Engineer: A phenylalanine on an exposed strand sits at the heart of this site on Protein yippee-like, from asterids.

The target sequence is MDEFDQTPDVHFFLCRECRTHIALTQELLFTVLEYDLGIFRNTVNMDVEGDPRRHRIFDMRTAADASCTQCSRLLGCKLVVVPDETMFVQVGRFILDLRRLLLWDGSQILYAHTHSPVED

The starting minibinder, 68 residues long, is MTEEELIKEAIEALEALGIIKDAKKEDVELLKKRIREYFNPIRKKRTERFLEVRGKIKGINFTMNIEL

In silico complex, binder last:
């Protein structure tokens, strides 16, 4: 299991369900506010569906479900087939649901999609 | 990277996510204006250089993080 240092200088996303570390913030390339979606260059601790028959097809692209390795919660998908790659949309990148993530911002844990502090 | 290239990349990302469809020239012109208004370079440490570009098209707010 990969772990980031939880220090003020390191910022990263975590699985909301189990707090497993998922991605450094610099890996987040594109976000859409109203849809709570982010395109990530790279992630850690993710299980990607390996059976092509279970991959989803949308438009001319194919994506595989991507889940947290520790709790198996579905967090989004990984792009597997992308006929015409662009700056943000390339094979191997992840599209994640920010509502299913937390964020360590260097001082506290927030909900990733609202940046509101997590309350006990 | 030119303003027009940034606009094209943003539109393509939004289309790939299924958020917009068949972006038109009018949408491109509106996005071009919004990008210039929200152009804010982000610098963290010497080894990390990113340009954060915020924009809006058809009521959809997006952020691009581009390594310089």
């Amino acid at each position: 299991m990969d772990e980031f240092d939880q220090t003020p200088d390191v910022h990263f996303f975590l699985c909301r369900e189990c707090r497993t570390h998922i991605a450094l913030t610099q890996e987040l390339l594109f976000t859409v506010l109203e849809y709570d979606l982010g395109i990530f260059r790279n992630t850690v601790n993710m299980d990607v569906e390996g059976d092509p028959r279970r991959h989803r097809i949308f438009d001319m692209r194919t994506a595989a479900d991507a889940s947290c390795t520790q709790c198996s919660r579905l967090l989004g998908c990984k792009l597997v087939v992308v006929p015409d790659e662009t700056m943000f949309v390339q094979v191997g990148r992840f599209i994640l649901d920010l509502r299913r993530l937390l964020l360590w911002d260097g001082s506290q844990i927030l909900y990733a999609h609202t940046h509101s502090p997590v309350e006990d | 990277m030119t303003e027009e290239e940034l606009i094209k990349e943003a539109i393509e990302a939004l289309e790939a996510l299924g958020i917009i469809k068949d972006a038109k020239k009018e949408d491109v012109e509106l996005l071009k204006k919004r990008i210039r208004e929200y152009f804010n370079p982000i610098r963290k440490k010497r080894t990390e250089r990113f340009l954060e570009v915020r924009g809006k098209i058809k009521g959809i707010n997006f952020t691009m993080n581009i390594e310089l």

How do they meet?

Analyst: Every structure and binding effect here is inferred by computation, not observed. The binder's third strand pairs with target residues Leu29 to Leu33, while its first helix covers that phenylalanine, Phe30, and the target's Thr86 to Val89 loop. Each step changes the incumbent, the best binder so far.

Engineer: What comes of alanine 13 to leucine, leucine 17 to valine and isoleucine 60 to threonine?

Analyst: Helix residues Ala13 and Leu17 share target Phe30, with Ala13 also meeting Phe88, and Leu17 meeting Ile39 and Ile95. Ile60 grazes target Val32 and Glu34. The step is predicted to weaken binding greatly. No reliable pose emerges, perhaps because leucine crowds position 13 while valine underfills position 17.

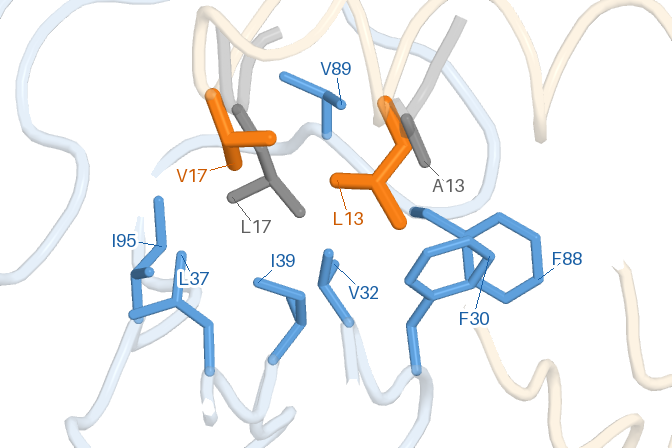
Alanine 13 to leucine and leucine 17 to valine near target Phe30, Ile39 and Phe88, with old side chains gray, new ones orange and target residues blue. In every panel, a dashed line is a polar contact in that particular model; a bond that most other predictions lack is treated as absent in the text.

Engineer: And glutamate 9 to glutamine, glutamate 12 to aspartate and asparagine 61 to isoleucine?

Analyst: The helix glutamates touch the target's Thr86 to Phe88 stretch, and Asn61 hydrogen bonds with target Leu33 and Glu34. Predicted binding is about level, so the incumbent stays. Ile61 loses Glu34 but keeps the backbone pairing with Leu33, and the helix contacts persist, suggesting the Glu34 bonds are dispensable.

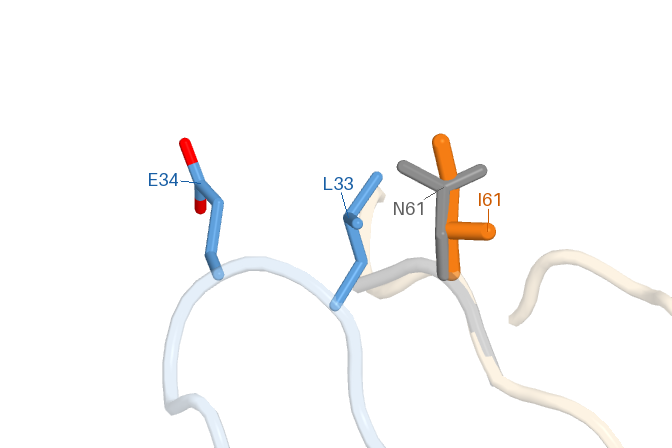
Asparagine 61 to isoleucine beside target Leu33 and Glu34.

Engineer: How about glutamate 9 to valine, glycine 59 to histidine and threonine 63 to leucine?

Analyst: Glu9 bonds to target Met87's backbone, loop residue Gly59 brushes target Glu34, and Thr63 pairs with target Thr31. This is expected to hurt badly. With no dependable pose, contacts cannot explain why.

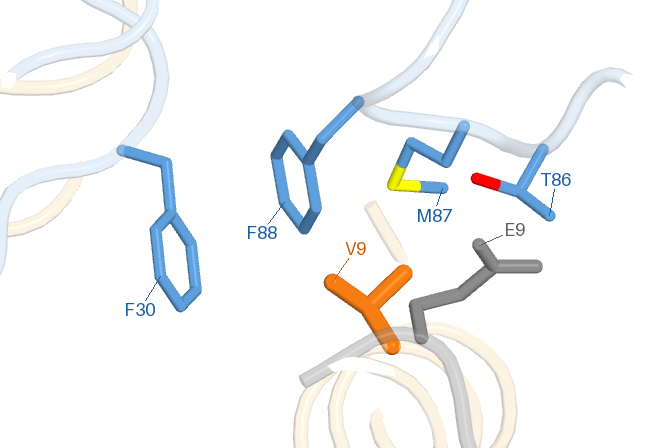
Glutamate 9 to valine, overlaid on the incumbent's pose near target Met87 and Phe88.

Engineer: What about methionine 1 to glutamate, glutamate 9 to aspartate and leucine 14 to isoleucine?

Analyst: Met1 and Glu9 rest on target Met87, and Leu14 spans target Phe30 and Val32. The variant underperforms heavily in silico. Asp9 keeps the backbone bond, but Glu1 disengages and Ile14 loses Val32. Those hydrophobic losses may outweigh new packing elsewhere on the helix.

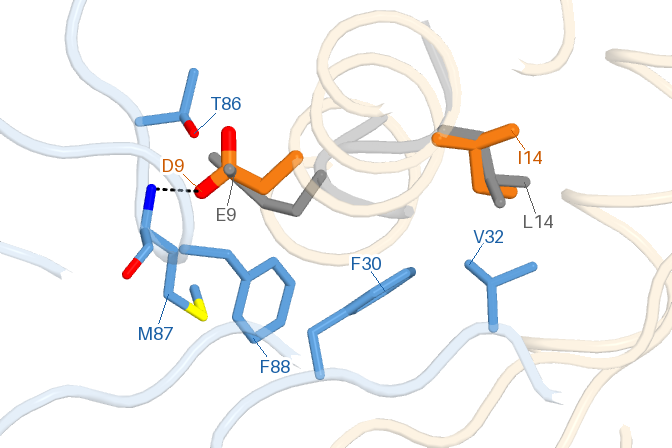
Glutamate 9 to aspartate and leucine 14 to isoleucine near target Phe30, Val32 and Met87.

Engineer: And alanine 16 to serine, phenylalanine 39 to tyrosine and isoleucine 60 to glutamine?

Analyst: Helix residue Ala16 touches target Val89, Phe39 has no steady partner, and Ile60 only skims the target strand. This is predicted to strengthen binding, and all three changes enter the incumbent. Ser16 hydrogen bonds with target Arg61 and Asp84, and Gln60 with target Tyr35, while Tyr39 stays unengaged. The new polar contacts plausibly contribute, though neither change is isolated.

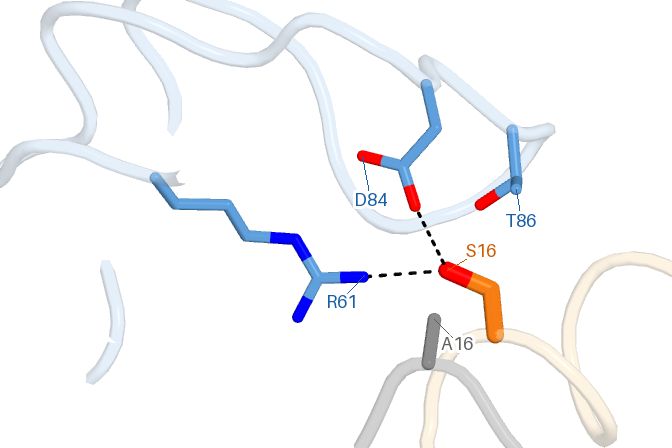
Alanine 16 to serine near target Arg61 and Asp84, with the old binder overlaid on the new pose.

Engineer: What follows from glutamate 9 to lysine, serine 16 to alanine and threonine 63 to isoleucine?

Analyst: Glu9 now just grazes target Met87, Ser16 holds its new bonds, and Thr63 pairs with target Thr31. Expected affinity hardly moves, and nothing is kept. Ala16 retains the backbone bond to target Arg61 and Ile63 still pairs, so the serine hydroxyl may be inessential.

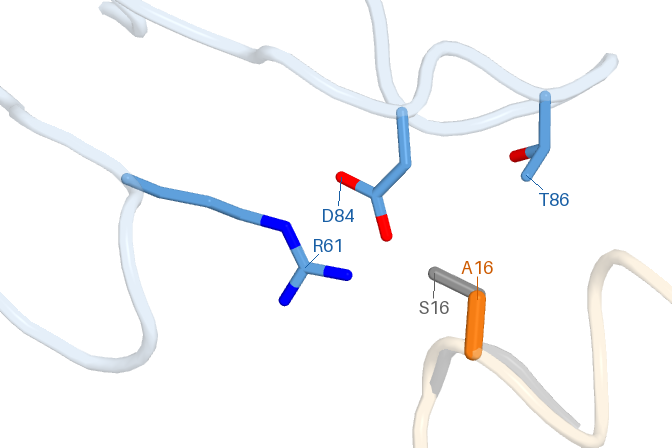
Serine 16 to alanine beside target Arg61 and Asp84.

Engineer: And leucine 6 to tyrosine, glutamate 9 to lysine and leucine 17 to lysine?

Analyst: Leu6 and Glu9 brush target Met87, while Leu17 nestles among target Phe30, Ile39 and Val89. The step is predicted to destabilize the complex severely, leaving no credible pose. Burying lysine's charge in that hydrophobic patch is a likely cost.

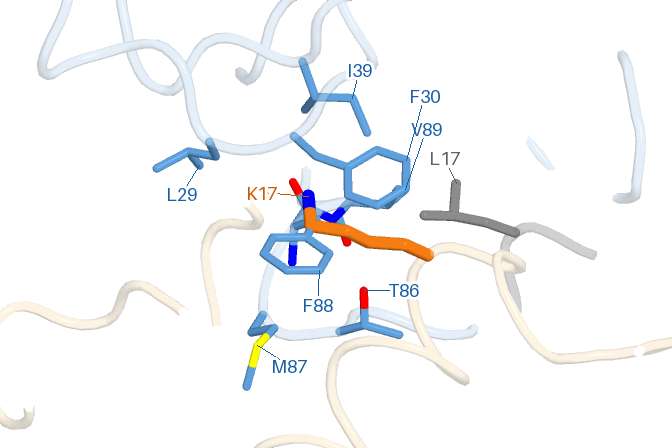
Leucine 17 to lysine, overlaid on the incumbent's pose among target Phe30, Ile39 and Val89.

Engineer: How do alanine 13 to leucine, arginine 49 to serine and phenylalanine 62 to tryptophan fare?

Analyst: Ala13 meets target Thr86 and Phe88, Arg49 lies near the like-charged target Arg41, and Phe62 leans on target Phe30. They are expected to reduce affinity sharply. The binder's placement becomes uncertain; added bulk may outweigh any relief from repulsion.

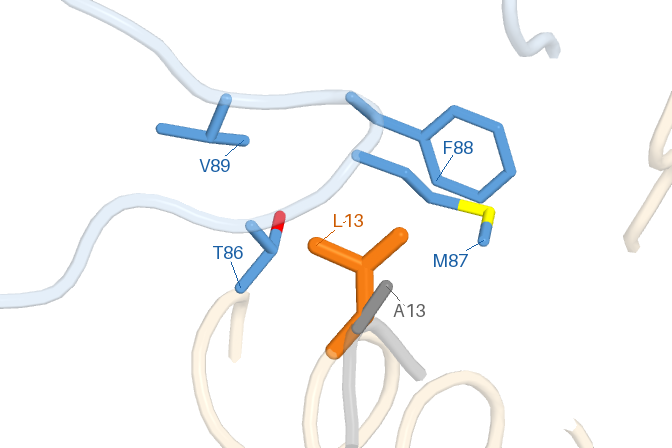
Alanine 13 to leucine, overlaid on the incumbent's pose near target Thr86 and Phe88.

Engineer: What about glutamate 12 to histidine, alanine 13 to leucine and glycine 59 to glutamine?

Analyst: Ala13 sits against the target loop, while Glu12 and Gly59 skim target Thr86 and Glu34 respectively. This is expected to hurt greatly. Every Leu13 variant so far lacks a trustworthy pose, suggesting little room there, though other changes always accompany it.

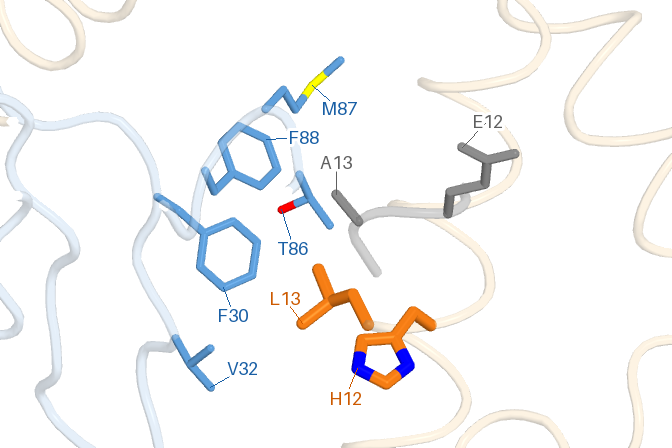
Alanine 13 to leucine and glutamate 12 to histidine, overlaid on the incumbent's pose near target Thr86 and Phe88.

Engineer: And glutamate 9 to phenylalanine, isoleucine 19 to tyrosine and asparagine 65 to tyrosine?

Analyst: Glu9 grazes target Met87, loop residue Ile19 touches target Phe30, and Asn65 bonds to the backbone of target Leu28 and Leu29. The step is predicted to weaken binding drastically. No pose is convincing, possibly because the rings cannot all fit.

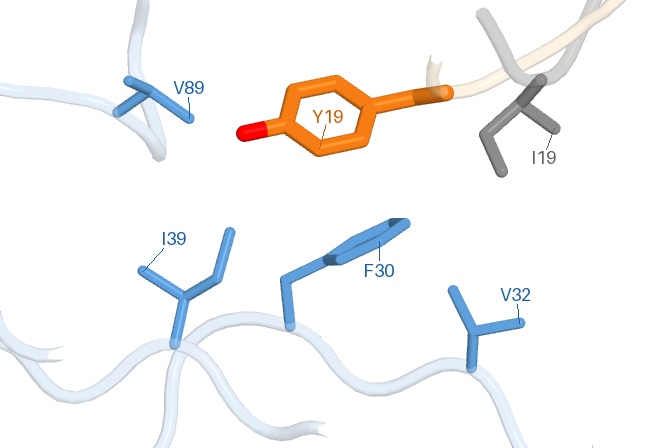
Isoleucine 19 to tyrosine, overlaid on the incumbent's pose near target Phe30 and Val32.

Engineer: What happens with alanine 13 to tyrosine, phenylalanine 50 to glutamate and phenylalanine 62 to arginine?

Analyst: Ala13 abuts target Phe88, Phe50 skims target Gln26, Leu29 and Arg41, and Phe62 covers target Phe30. The variant underperforms by far in silico, without a reliable pose. Crowding at 13 and a charge against Phe30 could each contribute.

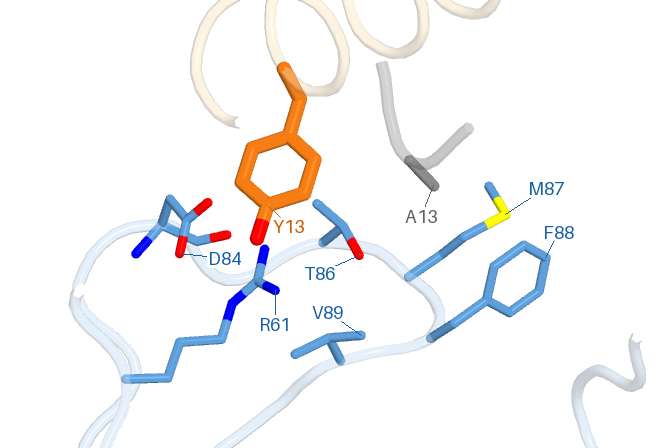
Alanine 13 to tyrosine, overlaid on the incumbent's pose near target Thr86 and Phe88.

Engineer: And leucine 6 to phenylalanine, asparagine 61 to methionine and isoleucine 66 to arginine?

Analyst: Leu6 brushes target Met87, Asn61 bonds with target Leu33 and Glu34, and Ile66 lies against target Met87 and Phe88. This is predicted to destabilize the complex greatly, and its geometry is unresolved. Since position 61 accepts isoleucine earlier, arginine on a hydrophobic surface seems the likelier cause.

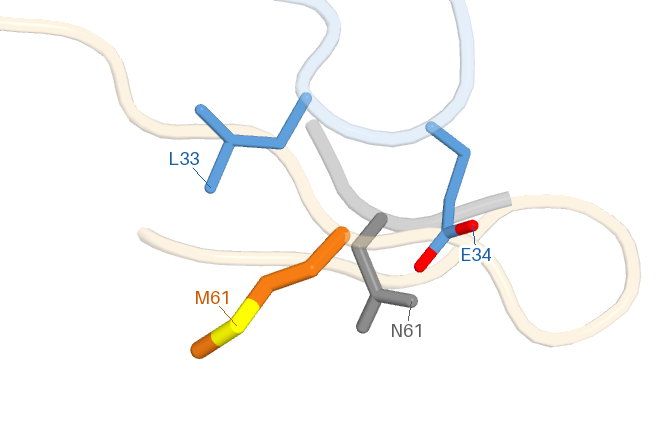
Asparagine 61 to methionine beside target Leu33 and Glu34.

Engineer: How about glutamate 9 to aspartate, phenylalanine 50 to leucine and glutamine 60 to methionine?

Analyst: Glu9 and Phe50 make only glancing contacts, while Gln60 bonds to target Tyr35. The changes are expected to reduce affinity steeply. Methionine would forfeit that hydrogen bond, but without a dependable pose the cause stays open.

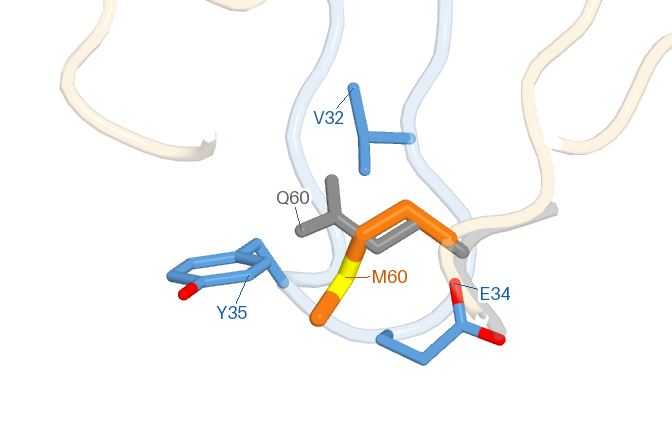
Glutamine 60 to methionine near target Val32, Glu34 and Tyr35.

Engineer: And glutamate 12 to tyrosine, leucine 17 to serine and glutamate 67 to valine?

Analyst: Glu12 skims target Thr86, Leu17 fills the patch around target Ile39, and Glu67 forms a salt bridge with target Arg41. This is expected to hurt severely. No clear pose remains, plausibly because both hydrophobic packing and a charge pair are removed.

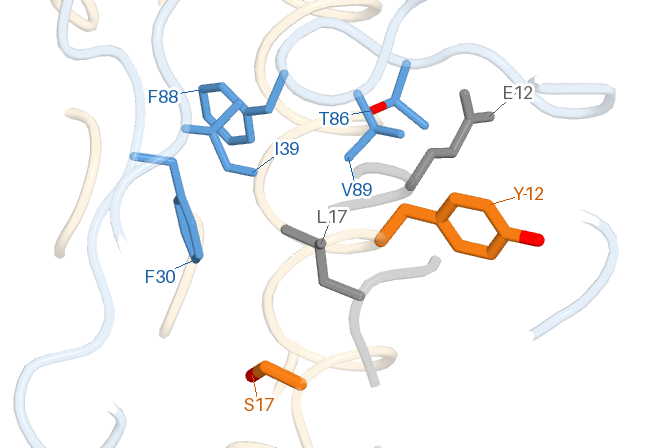
Leucine 17 to serine and glutamate 12 to tyrosine, overlaid on the incumbent's pose near target Phe30, Ile39 and Thr86.

Engineer: What of glutamate 9 to aspartate, glutamate 12 to aspartate and serine 16 to methionine?

Analyst: Both glutamates graze the target loop, and Ser16 bonds with target Arg61 and Asp84. The variant underperforms in silico. Met16 reaches target Ile39, Phe58 and Ile95, and Asp12 forms a salt bridge with target Arg61. However, the pose shifts and Ala10, Ala13 and Leu17 each lose a contact with the target loop, which may outweigh the gains.

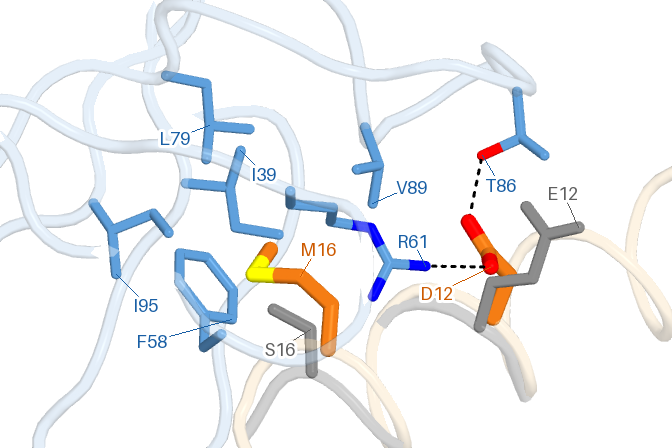
Serine 16 to methionine and glutamate 12 to aspartate near target Phe58, Arg61 and Thr86, with the old binder overlaid on the new pose.

Engineer: And alanine 10 to leucine, isoleucine 19 to leucine and threonine 63 to glycine?

Analyst: Their respective target partners are Met87, Phe30 and Thr31. The step is predicted to weaken binding greatly and yields no credible pose. Glycine's flexibility may loosen the pairing strand, or Leu10 may crowd the interface.

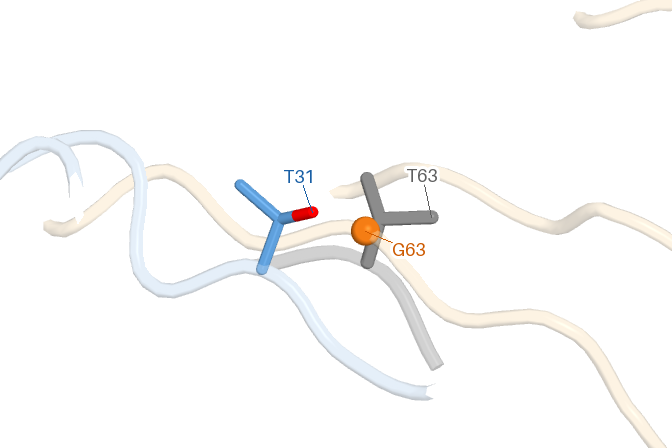
Threonine 63 to glycine opposite target Thr31.

Engineer: What about leucine 31 to lysine, lysine 33 to serine and threonine 63 to isoleucine?

Analyst: The binder's Leu31 and Lys33, on its first strand, have no lasting target contact; Thr63 pairs with target Thr31. This is expected to enhance affinity greatly, and all three changes join the incumbent. Lys31 and Ser33 remain unengaged and Ile63 keeps the pairing. Met1, Glu9 and Glu12 gain packing on the target loop, while Ala10, Ala13 and Leu17 each lose a contact. Isoleucine suits strands, but Ile63 also appears in a neutral step, so the other changes may act through the binder's fold. The contacts don't settle it.

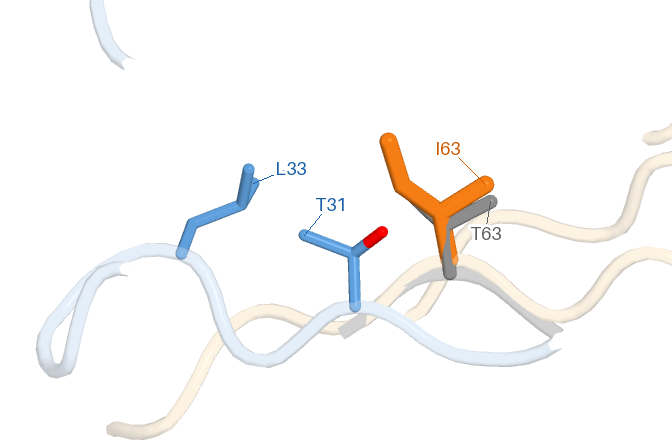
Threonine 63 to isoleucine near target Thr31 and Leu33.

Engineer: And isoleucine 42 to valine, phenylalanine 62 to asparagine and isoleucine 66 to phenylalanine?

Analyst: Loop residue Ile42 brushes target Phe4, Phe62 covers target Phe30, and Ile66 meets target Met87 and Phe88. The step is predicted to destabilize the complex markedly. The replacements all pack against the same partners, so contacts explain little, though small, polar asparagine probably covers Phe30 poorly.

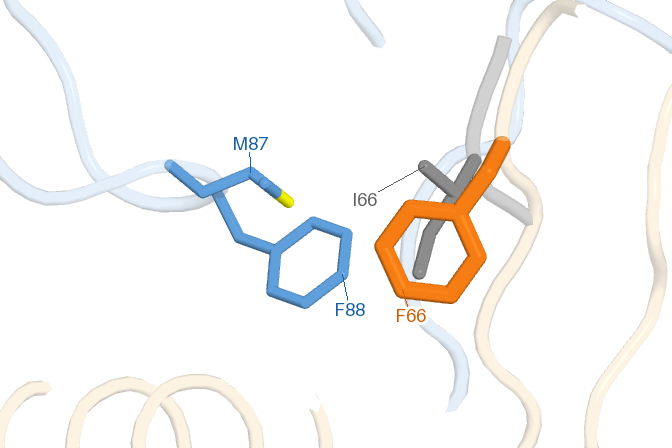
Isoleucine 66 to phenylalanine against target Met87 and Phe88.

Engineer: Which design is best overall?

Analyst: The incumbent carrying Ser16, Lys31, Ser33, Tyr39, Gln60 and Ile63, which far outperforms the start in silico and has a confidently predicted interface.

Its sequence is MTEEELIKEAIEALESLGIIKDAKKEDVELKKSRIREYYNPIRKKRTERFLEVRGKIKGQNFIMNIEL

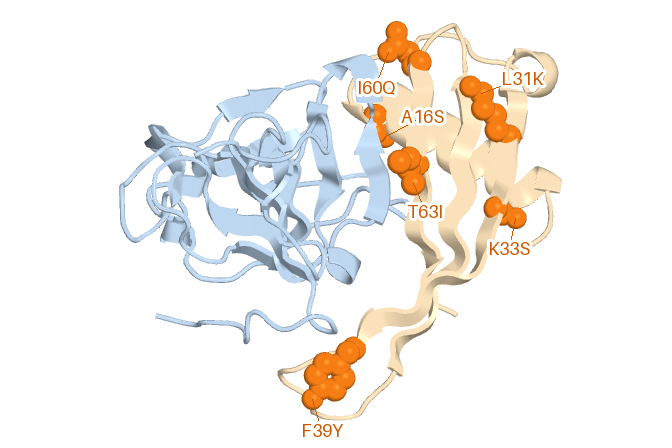
The whole final complex, with the target pale blue, the binder pale orange and side chains that differ from the start as orange spheres.

Engineer: What does this target want from a binder?

Analyst: The predictions favor a strand whose positions 61, 63 and 65 pair with target Leu33, Thr31 and Leu29, with beta-branched threonine or isoleucine at 63. They favor hydrophobic cover for target Phe30, Ile39, Met87 and Phe88, supplied by a small Ala13 alongside Leu14, Leu17, Phe62, Met64 and Ile66. At the rim, they favor a small residue at 16 near target Arg61, glutamine at 60 beside target Tyr35, and glutamate at 67 facing target Arg41.

Because changes come in groups, individual preferences remain inferences. Still, the predictions argue against bulk at 13, polar or charged side chains at 17, 62 and 66, and glycine in the pairing strand.